The target is the RusA family crossover junction endodeoxyribonuclease from the Rhizobium/Agrobacterium group.

Target sequence: MVSREESEGQSMTRVISFDLPMPPSLWNLYVGRGISQRRSKQYKDWIEEAGWMLIAQRNRGGKFKRFPGDVIVTIDAYRGGNKGRDIDNILKAVCDLLQSTSTISNDNCVVDLHARWVDEGVPCTVTVRDAA

Starting minibinder sequence: NPNFTPAERERKRQQLAQDQKNLPQTRRDLLEMIRDYREDKAAAGGSAEDADELEDMRTDIRKMAQFYTKLQKRIARLKRELQ

In silico complex, binder last:
């Protein structure tokens, strides 16, 4: 399911939303220890699948241009079956995805980040907007 | 040959259904992206900004095509495993 909530005729203020599979928890992103640490198979698989979903969704409303500056990111994640997980453990995967797909310039451009559990809907909805 | 638990079988069935739904959508998205790329390439003026945009579009197309192939392979594998 693809959602794009708002596109204005004025160019410099954008809001884009997209639906993703449930991001993996921070604890499941890496395997190995020390300098041998590497991305887990779960994380590699998630980033690839979520990446194509994001690319498809961001391009369906027209040609996409990377957000050029600071952004505000909102993450709504479905709580069902996830009562034991901390919401902040999904933040890194989402921010990594936004950077690796060139949706944003760098994850240090995220100046305001809202994450919350929701009781219905798709596994995860991410909304990105210009910070101004 | 593998003995899957009921829970494992259910996860595989769900993945197969989702992949089968996604495959034709991914193909449509890929074809649309290629069409958009061809239009932009024909209209491009040769500036550095135009070249960067075209390269971004090529990268997106490449990622989509790779995932389309992955979906085809995963669907075939899951069908074998669930028989």
């Amino acid at each position: 399911m693809v959602s794009r909530e708002e596109s204005e005729g004025q160019s410099m203020t954008r809001v884009i939303s997209f639906d993703l599979p449930m991001p993996p928890s921070l604890w499941n992103l890496y395997v190995g220890r020390g300098i041998s640490q590497r991305r887990s198979k779960q994380y590699k698989d998630w980033i690839e699948e979520a990446g194509w979903m994001l690319i498809a969704q961001r391009n369906r409303g027209g040609k996409f241009k990377r957000f050029p500056g600071d952004v505000i990111v909102t993450i709504d994640a479905y709580r069902g079956g996830n009562k034991g997980r901390d919401i902040d453990n999904i933040l890194k995967a989402v921010c990594d995805l936004l950077q690796s797909t060139s949706t944003i310039s760098n994850d240090n451009c995220v100046v305001d980040l809202h994450a919350r559990w929701v009781d219905e809907g798709v596994p995860c909805t991410v909304t990105v907007r210009d910070a101004a | 040959n593998p003995n899957f638990t009921p829970a494992e079988r259910e996860r595989k069935r769900q993945q197969l259904a989702q992949d089968q739904k996604n495959l034709p959508q991914t193909r449509r998205d890929l074809l649309e992206m290629i069409r958009d790329y061809r239009e932009d390439k024909a209209a491009a003026g040769g500036s550095a900004e135009d070249a960067d945009e075209l390269e971004d579009m090529r990268t997106d197309i490449r990622k989509m095509a790779q995932f389309y192939t992955k979906l085809q392979k995963r669907i075939a594998r899951l069908k074998r495993e669930l028989q």

Every structure here, and every gain or loss in binding, is computed rather than measured.

Q: Suppose the starting binder, the first parent, takes D to G at position 40 and D to S at position 60. Is that an upgrade for binding?

A: No, a predicted downgrade. The binder's D40, on helix 1, forms a salt bridge with target K63. Its D60, on helix 2, pairs with target R58 and rests against target I55. The mutant cannot be placed reliably, perhaps because small neutral residues supply neither charge pair. The parent stays.

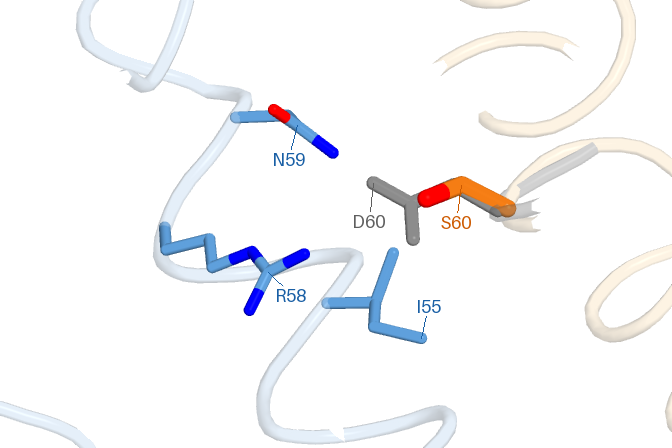
D to S at position 60, overlaid on the parent's pose, with the old side chain gray, the new one orange and target I55, R58 and N59 blue. Only one of the repeated predictions is pictured each time, with dashes for its possible hydrogen bonds; only those that persist from model to model count as bonds in the text.

Q: Would K to L at position 63 and R to Y at position 74 make the mutant bind any differently from the parent?

A: Yes, more weakly, by prediction. On helix 2, binder K63 touches target I55 and hydrogen-bonds to the backbone of target S100, while binder R74 pairs with target E49. Leucine cannot make that side-chain bond and tyrosine lacks the charge, which may explain why the mutant's pose is uncertain.

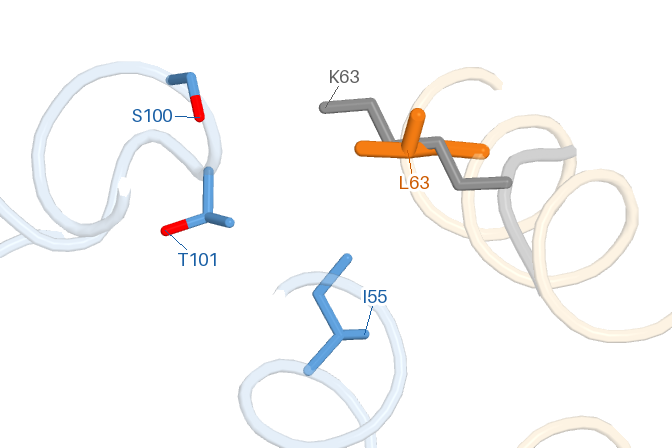
K to L at position 63, overlaid on the parent's pose near target I55, S100 and T101.

Q: Is F to Y at position 67, with K to F at position 70, an upgrade over the parent?

A: Yes, a large predicted upgrade. On helix 2, Y67 keeps the old ring's contact with target W52 and adds target M53. F70 trades a salbridge-forming lysine, paired with target E48, for packing against target E49 and W52. Binder Q66 also reaches that tryptophan, and binder D60 gains a hydrogen bond to target N59. Surrounding the broad indole ring probably helps. This mutant becomes the parent.

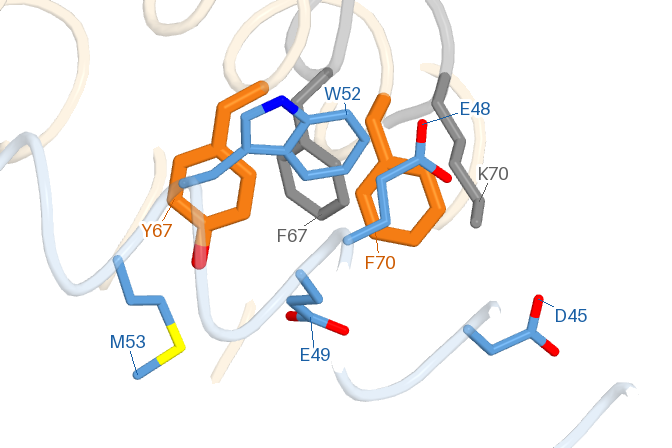
F to Y at position 67 and K to F at position 70, beside target E48, E49, W52 and M53.

Q: Do K to R at position 63 and F to K at position 70 impair binding?

A: Yes, predicted binding is badly impaired. Binder R63 keeps touching target I55 and bonds to the backbone of target S100. Binder K70 recovers the salt bridge to target E48 but gives up the ring's packing on target E49 and W52. The polar gains seem a poor trade for that aromatic cover.

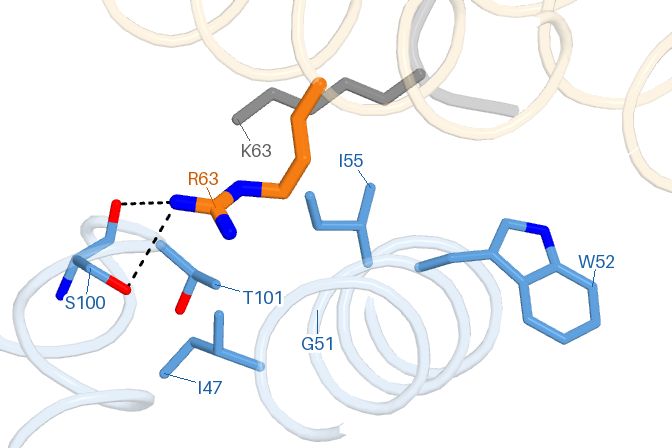
K to R at position 63, near target W52, I55, S100 and T101.

Q: What is the call on D to T at position 60 with F to I at position 70: keep, cut, or indifferent?

A: Cut; modelled binding worsens sharply, and no dependable pose emerges. Threonine lacks the charge that pairs with target R58, and isoleucine has no flat face to offer target W52. Either loss could be responsible.

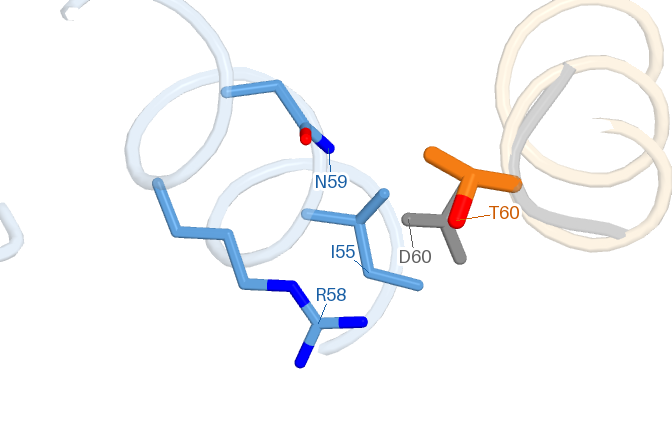
D to T at position 60, overlaid on the parent's pose near target I55, R58 and N59.

Q: Suppose the binder takes K to F at position 63 and Y to L at position 67. Is that an upgrade?

A: No, a steep predicted downgrade, with the binder's placement in doubt. A rigid ring may fit poorly where flexible lysine lies along target I55, and leucine may not cover target W52 and M53 as tyrosine does.

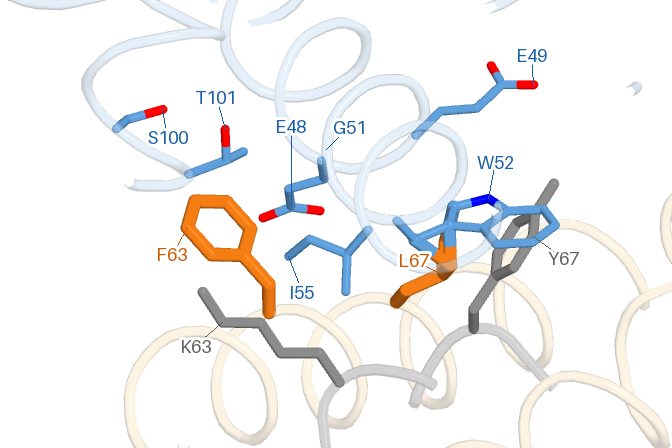
K to F at position 63 and Y to L at position 67, near target E49, W52 and I55.

Q: Would E to L at position 32 and R to I at position 74 change how the binder binds?

A: Yes, it is expected to bind more weakly. Position 32, on helix 1, has no lasting target contact before or after. I74 loses the salt bridge to target E49 and finds no new partner, while binder D60 loses its bond to target N59. The missing polar interactions are a plausible cause.

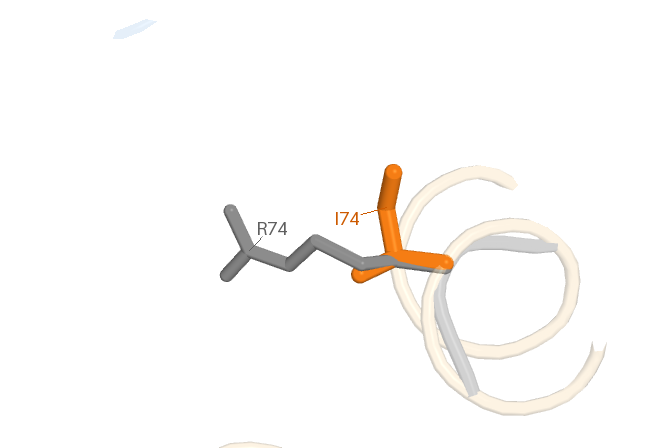
R to I at position 74, with the parent overlaid on the mutant's pose and no target residue close enough to draw.

Q: Is M to Q at position 33, with D to F at position 56, an upgrade over the parent?

A: Yes, it is a predicted upgrade. On helix 1, Q33 touches target N59 just as methionine does. On helix 2, an aspartate with no stable partner gives way to a ring that nestles against target R58, F64 and S102. That added packing is the likelier explanation, though the mutations are not separated. Both pass into the new parent.

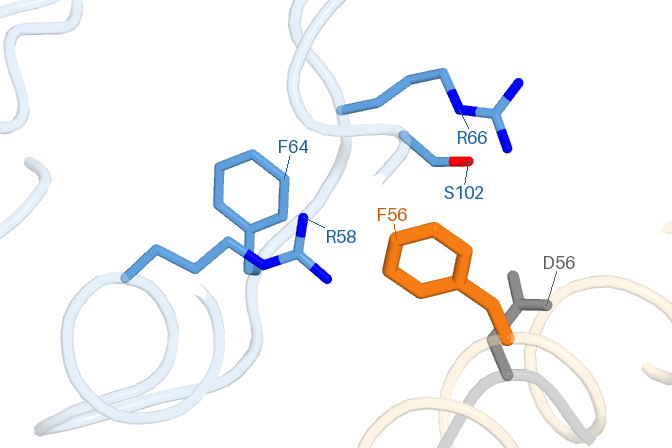
D to F at position 56, beside target R58, F64, R66 and S102.

Q: Do E to M at position 53 and D to M at position 60 impair binding?

A: Yes, severely in the prediction, which yields no trustworthy pose. Binder E53, on helix 2, only grazes target F64 and K65, whereas binder D60 engages target I55, R58 and N59. Methionine can pack but cannot replace a carboxylate, so position 60 is the stronger suspect.

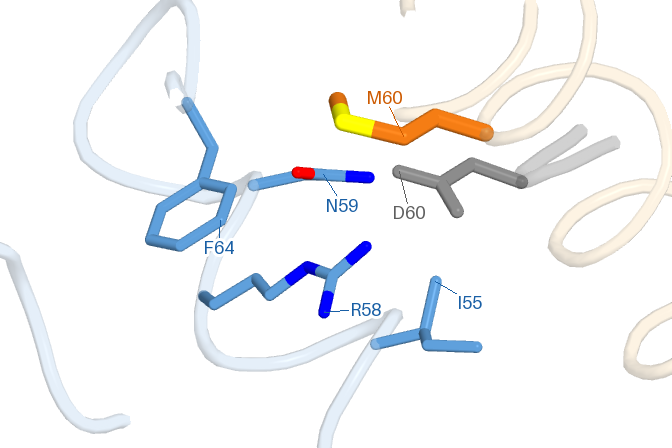
D to M at position 60, near target I55, R58, N59 and F64.

Q: Keep, cut, or indifferent: D to L at position 60 with R to S at position 74?

A: Cut; computed binding is far worse, and the pose is unresolved. Helix 2 loses the charges that pair with target R58 and E49. Leucine branches much like aspartate, but shape alone may not be enough here.

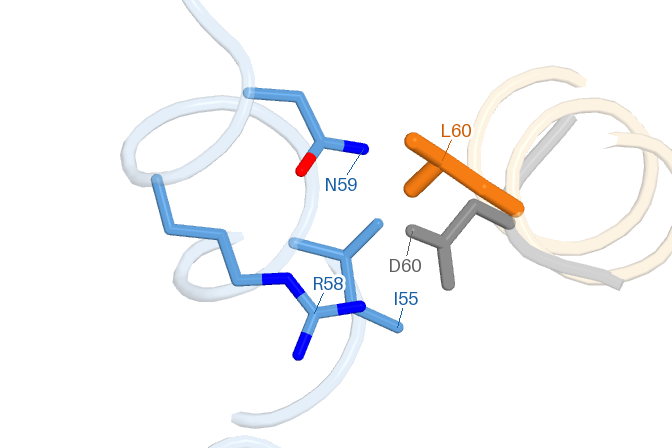
D to L at position 60, overlaid on the parent's pose near target I55, R58 and N59.

Q: Suppose the mutations are E to L at position 32 and F to N at position 56. Is that an upgrade?

A: No, a modelled downgrade. L32 loses a faint contact with target G61 and G62. The smaller, polar N56 no longer holds on to target R58, F64 or S102, which supports the idea that this patch prefers a large hydrophobic side chain.

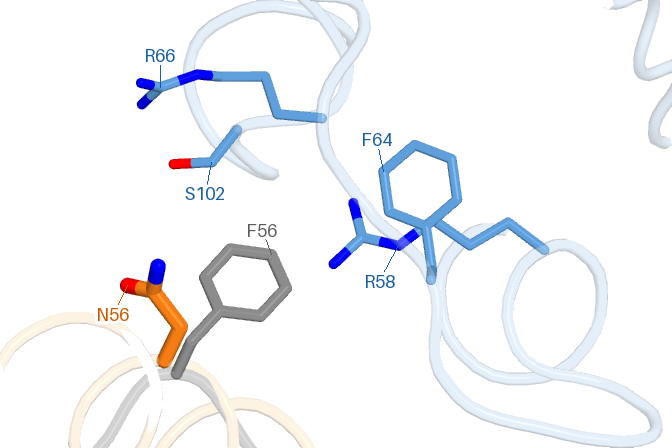
F to N at position 56, near target R58, F64, R66 and S102.

Q: Would M to W at position 57 and Y to M at position 67 leave binding any different?

A: Yes, it is predicted to be much weaker. On helix 2, W57 still meets target K63, and M67 still meets target W52 and M53, so the direct contacts do not explain the drop. Indirect effects may: binder K63 and Q66 lose interactions with target W52, and binder D40 stops packing against target K63.

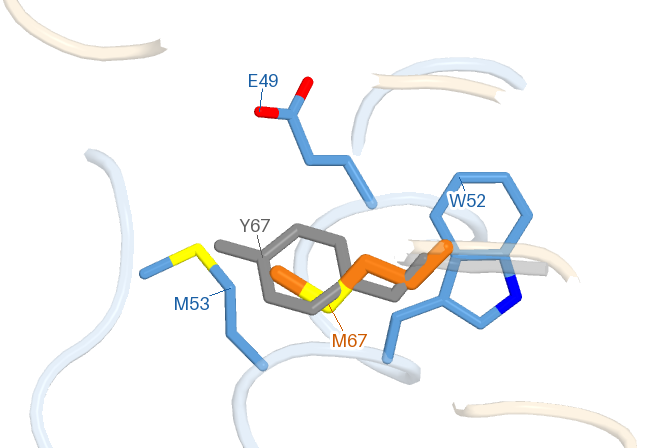
Y to M at position 67, beside target E49, W52 and M53.

Q: Is D to Y at position 60, with M to S at position 64, an upgrade over the parent?

A: No, it is a major predicted downgrade, without a reliable pose. Tyrosine puts uncharged bulk beside target R58 and N59. Serine is probably too short to cover target I55 and A56 from helix 2 as methionine does.

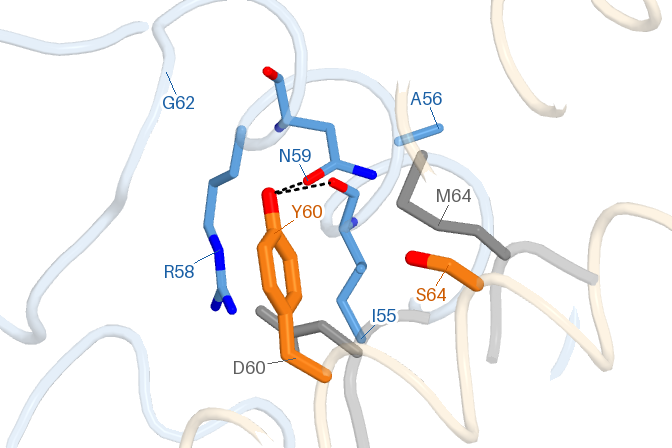
D to Y at position 60 and M to S at position 64, near target I55, A56, R58 and N59.

Q: Do E to L at position 32 and Y to H at position 67 impair binding?

A: Yes, modelled binding is impaired. H67 touches and hydrogen-bonds to target W52 but loses target M53, and L32 no longer brushes the target's loop. The binder shifts, and its K63 and Q66 lose interactions with target W52. A smaller, more polar ring seems an incomplete substitute for tyrosine.

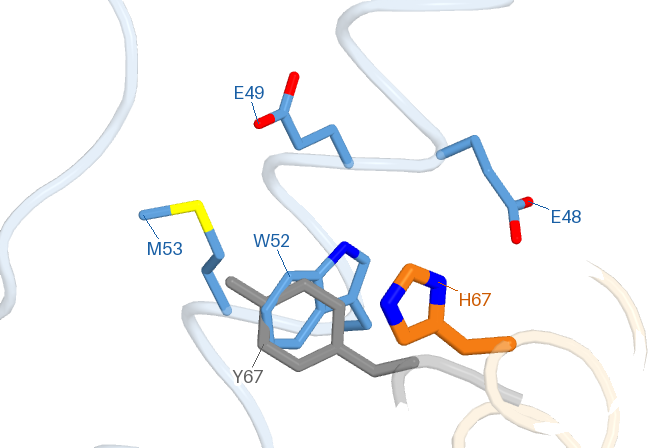
Y to H at position 67, beside target E48, E49, W52 and M53.

Q: What is the call on D to A at position 40 with M to E at position 64: keep, cut, or indifferent?

A: Cut; predicted binding worsens. A40 loses both packing and a salt bridge with target K63. E64 touches target A56 and bonds to its backbone, but lets go of target I55. Placing an acid on this nonpolar patch may also be costly.

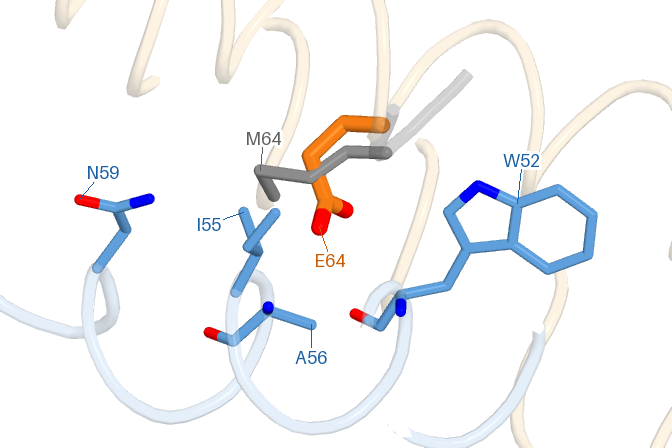
M to E at position 64, near target W52, I55, A56 and N59.

Q: Suppose the binder takes D to N at position 29 and F to I at position 70. Is that an upgrade?

A: No, a large computed downgrade. On helix 1, N29 exchanges a salt bridge with target R60 for a hydrogen bond to the backbone of target A56. I70 keeps target W52 but loses target E49, and binder K63 and Q66 again lose interactions with the tryptophan. Lost charge and poorer packing could both contribute.

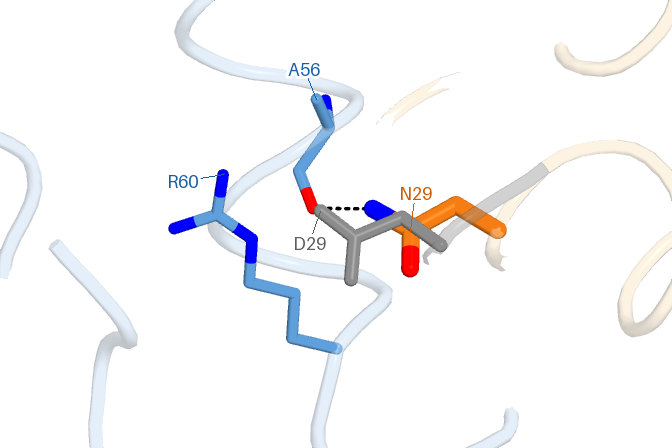
D to N at position 29, beside target A56 and R60.

Q: Would Q to M at position 33 and D to W at position 40 make the mutant bind any differently?

A: Yes, more strongly, by prediction. The restored M33 stays against target N59. W40 gives up the salt bridge to target K63 but still lies against that lysine, which now pairs with binder E53. Binder D52 also pairs with target R66. The indole may cover the lysine's hydrocarbon stem while another acid meets its charge, though neither mutation is tested alone. This mutant becomes the parent.

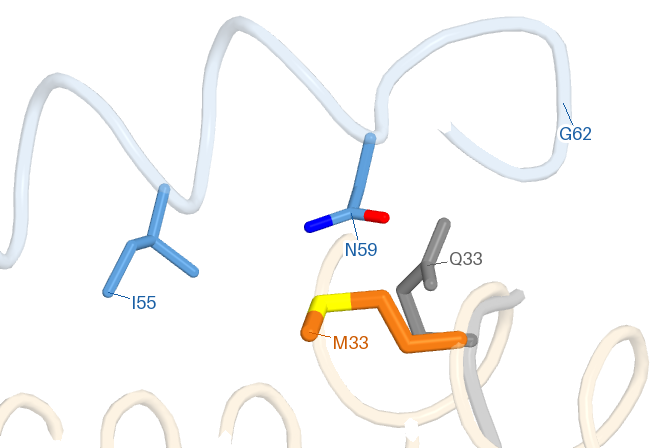
Q to M at position 33, near target I55, N59 and G62.

Q: Is E to I at position 53, with R to P at position 74, an upgrade over the parent?

A: No, it is a severe predicted downgrade, and the binder cannot be placed with confidence. Isoleucine removes the acid paired with target K63 and R66. Proline removes the partner of target E49 and may distort helix 2. The parent stays.

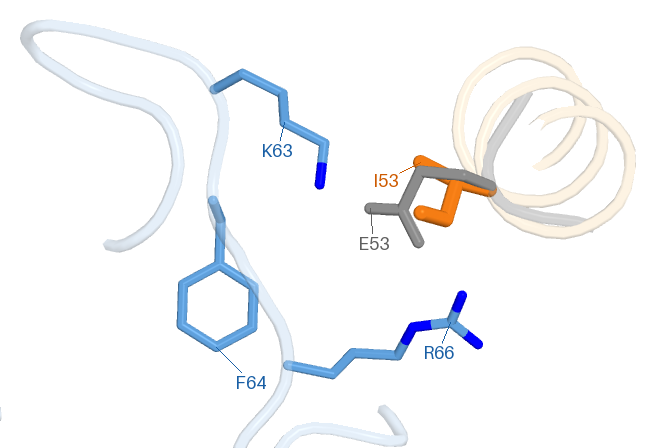
E to I at position 53, overlaid on the parent's pose near target K63, F64 and R66.

The best design carries W40, F56, Y67 and F70, and is predicted to bind far better than the start, with a confidently modelled interface.

Its sequence: NPNFTPAERERKRQQLAQDQKNLPQTRRDLLEMIRDYREWKAAAGGSAEDADELEFMRTDIRKMAQYYTFLQKRIARLKRELQ

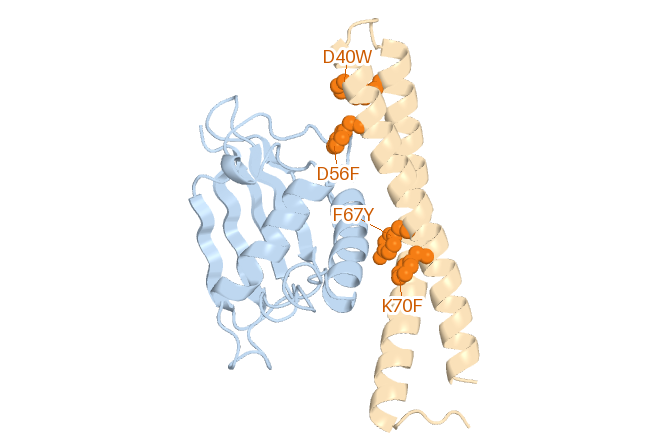
The final complex, with the target pale blue, the binder pale orange and the side chains that differ from the start as orange spheres.

Because the mutations come in pairs, each position's preference is an inference. Along the target's helix, the predictions favor aromatic binder residues, Y67 and F70, around target W52, with nonpolar M64 over target I55 and A56. Toward the target's loop they favor bulk: binder F56 against target R58 and F64, and binder W40 against target K63, together with M33 beside target N59.

They also favor matched charges. The clearest case is binder D60 facing target R58 and N59, since every mutant that replaces it lacks a reliable pose. Binder D29 pairs with target R60, binder E53 with target K63 and R66, and binder R74 with target E49. The predictions argue against neutralizing these residues, replacing the rings at 56, 67 and 70 with smaller or nonaromatic side chains, making position 64 polar, putting a hydrophobic residue at binder position 63, or placing proline in helix 2.